Mutational analysis of a minibinder designed against sporulation protein YabP

A phenylalanine on a β-strand, followed directly by a run of aspartates, marks the site studied here on sporulation protein YabP from Clostridiales Family XVII. Incertae Sedis. The binder is a helical minibinder of 69 residues. All structures and binding outcomes described here come from computation, not measurement.

Target sequence: MAEDKRPHQLRLVSRQLLEIDGVTHVDSFDDDTIVLATEMGTLAIHGHNLRIQHLDLEHGTFQAAGEFNGLDYSQRRQGKPRTGWQRLLR

Starting binder: PSPAAAFLARFNELRRRRRPDDIEDAKFFFRQFVNILENAPSEEQKEEDLAQLLKELDELVERRRRERQ

A model of the two together, with the target as the first chain:
Amino acid sequence: MAEDKRPHQLRLVSRQLLEIDGVTHVDSFDDDTIVLATEMGTLAIHGHNLRIQHLDLEHGTFQAAGEFNGLDYSQRRQGKPRTGWQRLLR
Amino acid sequence: PSPAAAFLARFNELRRRRRPDDIEDAKFFFRQFVNILENAPSEEQKEEDLAQLLKELDELVERRRRERQ
């Protein structure tokens, strides 16, 4: 049977520390919102003073600190904005 | 700590003072950081690119620190 080493799991401690597994991409980040692509869909995280403390896309792990107000799963399936990033690889 | 963890610590430190130019620079560095994580063709290339990005971030932070002291 399949051994599932990184199921999508989410753990929020005291609304101040958020740990997420099963993350495949970071779609956007600013002070009040983080948008992640996960194995279970796009996840929008809302809060204040959000700081990313850990990100490992190879293992799909993510940790952030701050004041967390909400989490929304979206069912949007759309392409990633990409062109600006690749110009920075020179 | 890993190069990624070290980068995030510096990234968070740069943004702490709420200066507009630091926030703009932090956005630039974060975009490069994510691009490396997503697109590096190997672990060796990823670590090399992250180390270089961290070095550039450290140099900026230190330069701004000296200019503002």
């Amino acid at each position: 049977m399949a051994e599932d080493k990184r199921p999508h799991q989410l753990r929020l401690v005291s609304r101040q520390l958020l740990e997420i597994d099963g993350v495949t991409h970071v779609d956007s980040f600013d002070d009040d919102t983080i948008v992640l692509a996960t194995e279970m869909g796009t996840l929008a995280i809302h809060g204040h003073n959000l700081r990313i403390q850990h990100l490992d896309l190879e293992h799909g792990t993510f940790q952030a600190a701050g004041e967390f107000n909400g989490l929304d799963y979206s069912q949007r399936r759309q392409g990633k904005p990409r062109t600006g990033w690749q110009r920075l690889l020179r | 700590p890993s190069p990624a963890a070290a980068f995030l610590a510096r990234f968070n430190e740069l943004r702490r003072r709420r200066r507009p130019d630091d926030i703009e620079d932090a956005k630039f560095f974060f975009r490069q950081f994510v691009n490396i994580l997503e697109n590096a063709p190997s672990e060796e290339q990823k670590e090399e690119d992250l180390a270089q990005l961290l070095k550039e971030l450290d140099e900026l932070v230190e330069r701004r620190r000296r200019e503002r002291q």

In the starting model, binder helix 1 sets L8 against target I52 and H54, N12 against R51 and the I52 backbone, and F11 and R15 against F29. Helix 2 reaches across target V26, F29, I52, L55 and L57, and helix 3 approaches target E58. Every mutation is in the binder, and each candidate is built on and compared with the template, the best design up to that point.

(1) When introduced into the starting binder, R31L/E38V impairs predicted binding. In the template, these helix 2 residues both touch the target: R31 lies against W85, while E38 hydrogen-bonds to H25 and contacts L57. Valine cannot form that hydrogen bond, but the variant is not placed reliably, so the cause remains open. Neither mutation is kept.

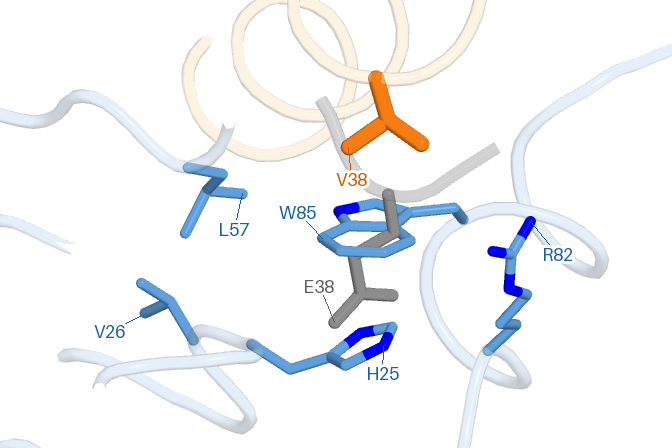
E38V near target H25, L57 and W85, with the old side chain in gray, the new one in orange and target residues in blue. Dashes in these pictures mark polar contacts in a single prediction; the text goes by what most predictions agree on, which may be fewer bonds.

(2) In the Q32K variant, predicted recognition of the target is essentially intact. Neither glutamine nor lysine makes a lasting target contact from this helix 2 position. A salt bridge appears between binder R18 and target D32 without evident benefit, and the template stands.

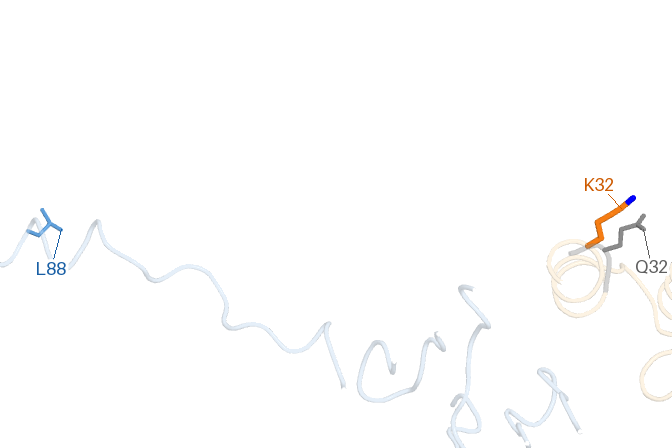
Q32K, shown with target L88.

(3) Set against the template, E38K/V61A is superior in computed binding. K38 gives up the hydrogen bond to target H25 and only grazes H25 and L57, while binder R31 loses contact with target W85. Position 61, in helix 3, has no stable target contact before or after. The contacts do not explain the gain, although lysine may suit a generally acidic site. Both mutations are carried forward.

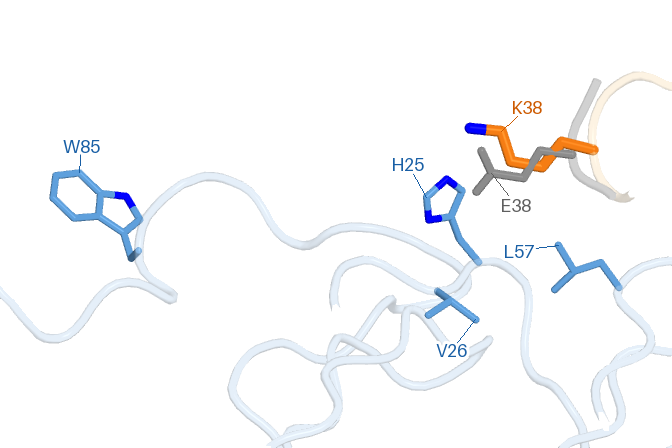
E38K near target H25, V26, L57 and W85.

(4) With Q32K/L37Q in place, binding is predicted to be stronger than for the template. In helix 2, L37 rests on target L55 and L57; Q37 still touches L57 and hydrogen-bonds to the backbone of both. K32 remains without a regular partner. Its neutrality in candidate 2 points to the glutamine amide as the likelier contributor, though L37Q is not tested alone. Both mutations enter the template.

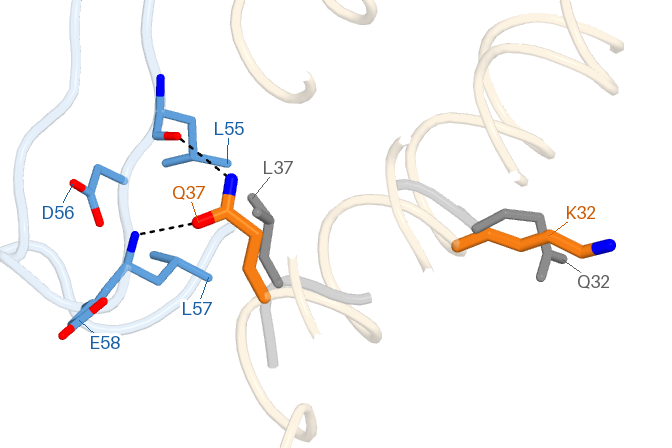
Q32K/L37Q, shown with target L55, D56, L57 and E58.

(5) Introducing R15I/K38E severely impairs modelled binding. In the template, R15 of helix 1 lies on target F29, pairs with D31 and hydrogen-bonds to the L50 backbone, while binder K38 contacts target L57. Isoleucine can make neither polar interaction, and both mutations make the binder more negative, plausibly a liability at this site. No dependable pose emerges, and the pair is discarded.

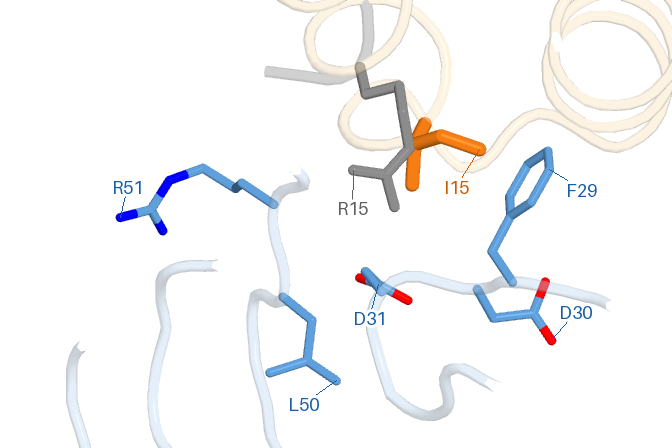
R15I near target F29, D31 and L50.

(6) In the F11V variant, predicted recognition is better. F11 in helix 1 sits against target F29, whereas the smaller valine scarcely reaches it. Reduced contact does not itself explain a gain; one possibility is that the ring crowds this part of the interface. F11V is retained.

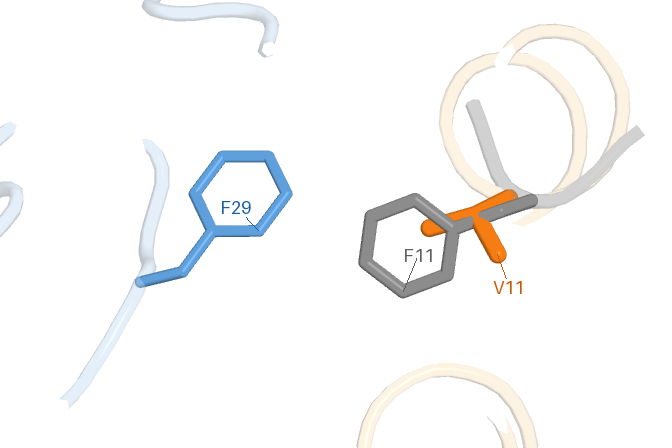
F11V beside target F29, with the old binder laid onto the new pose.

(7) Compared with the template, Q37L/K46R is nearly indistinguishable in computed binding. Leucine replaces the backbone hydrogen bonds to target L55 and L57 with nonpolar contact, and R46 in helix 3 preserves the salt bridge to target E58. Binder R15 gains a hydrogen bond to the target F29 backbone, and binder E43 no longer lies close to E58. These changes may offset one another, or position 37 may accept either chemistry. The template is unchanged.

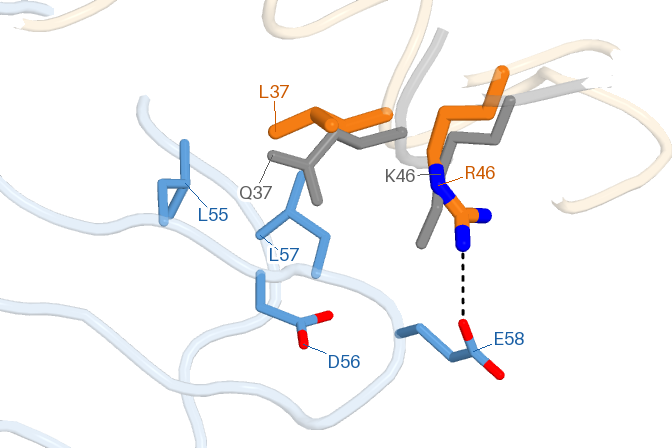
Q37L/K46R, shown with target L55, D56, L57 and E58.

(8) With V34F in place, predicted binding is far weaker. V34 in helix 2 only brushes target H25, L55 and L57, but light contact need not mean room for an aromatic ring. The variant has no convincing pose, so crowding remains an inference. Valine stays.

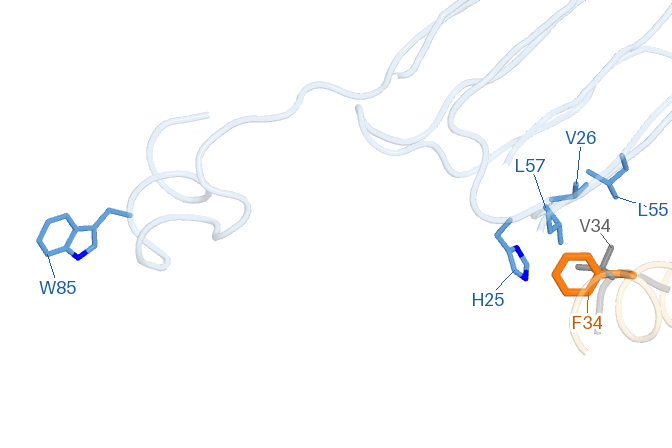
V34F near target H25, V26, L55 and L57.

(9) When introduced into the template, V11W greatly impairs computed binding. Where valine hardly meets target F29, tryptophan contacts both F29 and I52, yet binder N12 loses its contact with target R51. Valine, phenylalanine and tryptophan together suggest that bulk at position 11 disturbs the seating of helix 1. The mutation is dropped.

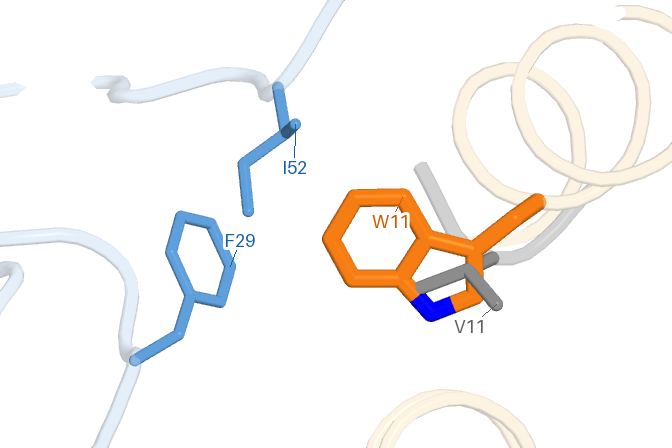
V11W beside target F29 and I52.

(10) In the R18K/F30L variant, modelled recognition is poorer. Loop residue 18 keeps its salt bridge to target D31 as lysine. In helix 2, F30 spans target V26, F29 and I52, but leucine reaches only F29. Incomplete coverage of this hydrophobic patch is the more plausible cause, although the mutations are not separated. Neither is adopted.

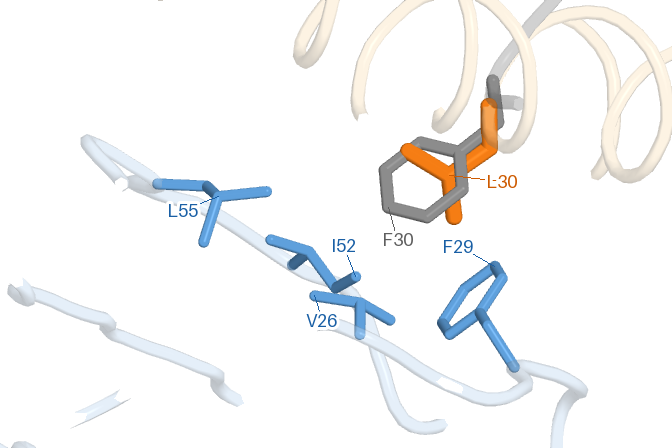
F30L near target V26, F29, I52 and L55.

(11) Set against the template, F30D is far inferior in predicted binding. It exchanges the ring covering target V26, F29 and I52 for a short carboxylate, which is probably costly to bury among nonpolar side chains. The variant cannot be positioned with confidence, and F30 remains.

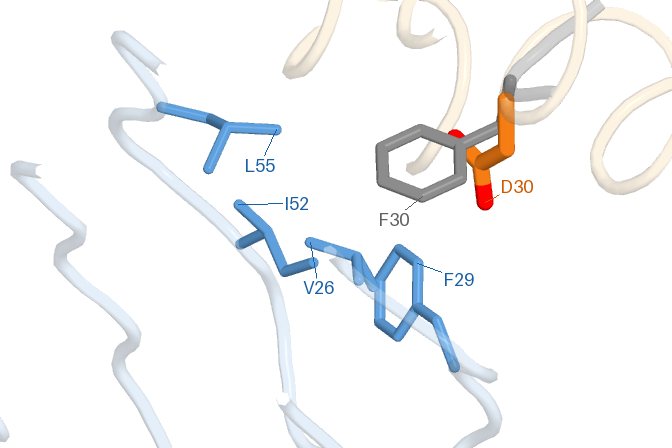
F30D near target V26, F29 and I52, with the variant laid onto the earlier design's pose.

(12) With F30W/F33M in place, binding is expected to be much weaker. In the template, F30 covers the hydrophobic patch and F33, one helical turn away, rests on target L55. Tryptophan may be too large, or flexible methionine may replace a ring poorly; without a reliable pose or single mutants, the two cannot be distinguished. Both phenylalanines are kept.

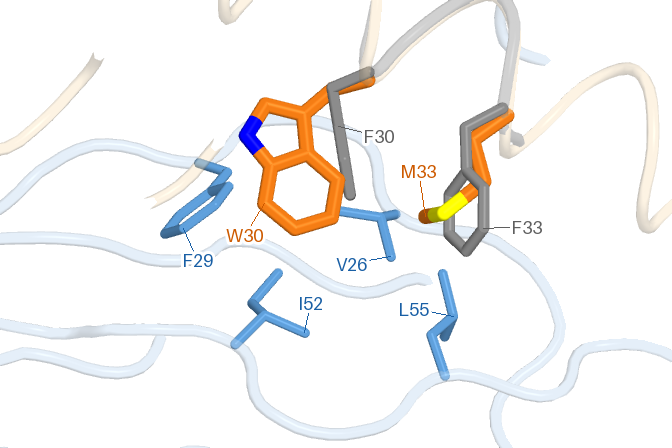
F30W/F33M near target V26, F29, I52 and L55, with the variant laid onto the earlier design's pose.

(13) Introducing R15I/N35A sharply impairs predicted binding. I15 still touches target F29 but lacks arginine's contact with D30, its salt bridge to D31 and its hydrogen bonds to the D30 and L50 backbones. Position 35 in helix 2 has no persistent target contact in either form. The lost polar network is the likely cause, consistent with candidate 5, though R15I is never tested alone. The template stands.

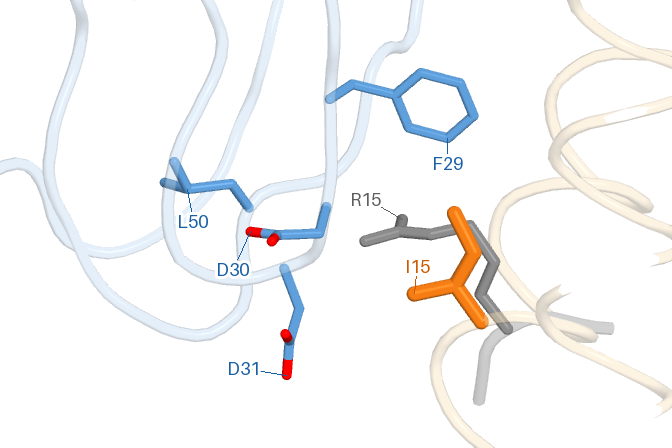
R15I, shown with target F29, D30, D31 and L50.

(14) In the R31F variant, computed recognition is poorer. R31 in helix 2 has no stable target partner in this template, whereas phenylalanine lies against target V26, D27 and S28. The added contacts do not account for the decline, though removing a positive charge and covering acidic D27 may be unfavorable. Arginine is retained.

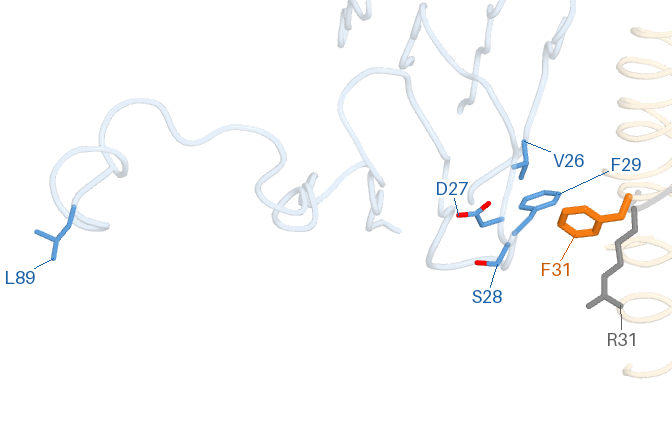
R31F near target V26, D27, S28 and F29.

(15) Compared with the template, V11F/K38E is far inferior in modelled binding. Both starting residues recover their former interactions, F11 with target F29 and E38 with target H25, but binder R15 loses its salt bridge to target D31. That loss may outweigh the restored contacts. The result agrees with candidates 3 and 6, and neither reversion is kept.

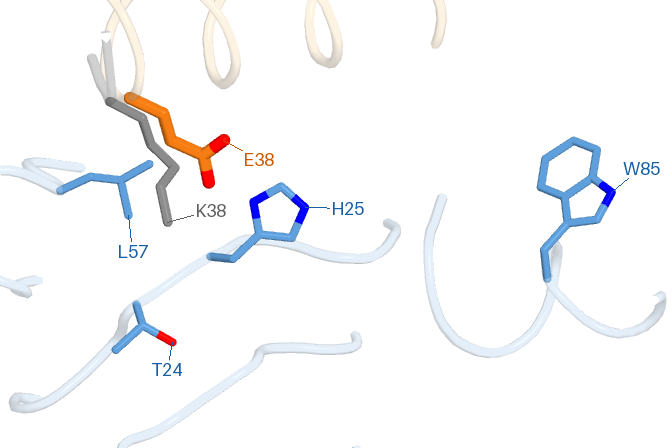
K38E near target T24, H25, L57 and W85.

(16) With E43H in place, predicted binding is stronger. E43 in helix 3 holds a negative charge close to target E58, whereas histidine is largely neutral and makes only glancing contact with it. Relief of repulsion is the probable explanation, and the mutation is adopted.

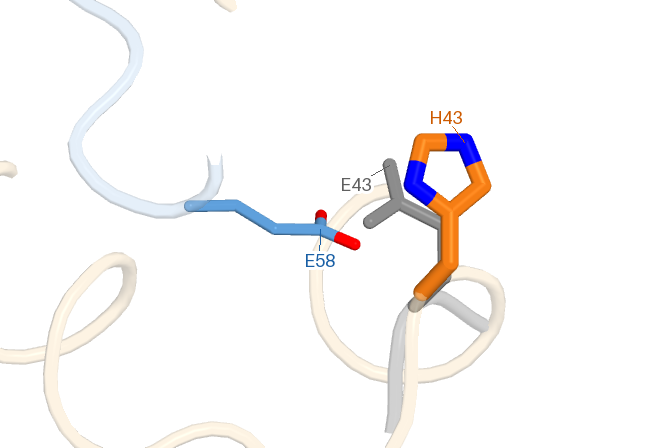
E43H beside target E58.

The best design overall is candidate 16, which carries F11V/Q32K/L37Q/E38K/E43H/V61A. Its predicted binding is far better than that of the starting binder, and its interface is modelled with confidence.

Final binder: PSPAAAFLARVNELRRRRRPDDIEDAKFFFRKFVNIQKNAPSHEQKEEDLAQLLKELDELAERRRRERQ

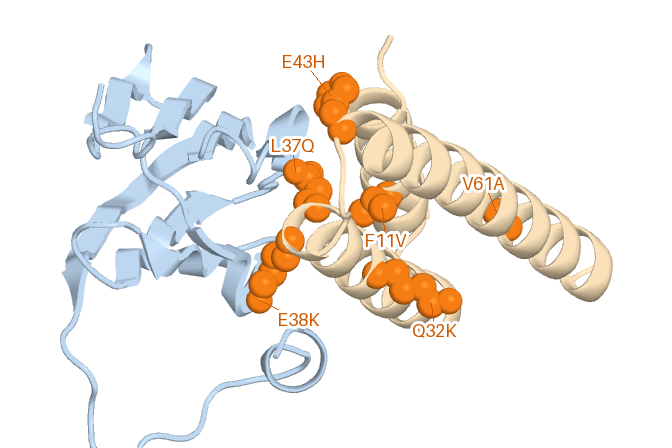
The final complex, with the target in pale blue, the binder in pale orange and side chains that differ from the start as orange spheres.

The predictions favor an interface built around binder F30 and R15: a phenylalanine covering target V26, F29 and I52, and an arginine reaching past F29 to D31 and the L50 backbone. Position 37 engages target L55 and L57, with glutamine bonding to their backbone and leucine appearing workable alongside R46. Basic residues at binder positions 18 and 46 pair with target D31 and with D56 and E58, respectively. Binder L8, N12 and F33 complete the interface along the target strand from R51 to L55, though none is varied alone.

The predictions also favor a compact valine at binder positions 11 and 34, histidine over glutamate at 43 and, less directly, lysine over glutamate at 38. They disfavor aromatic side chains at 11, 31 and 34, even where these add contact, and every tested variant that replaces R15 or F30.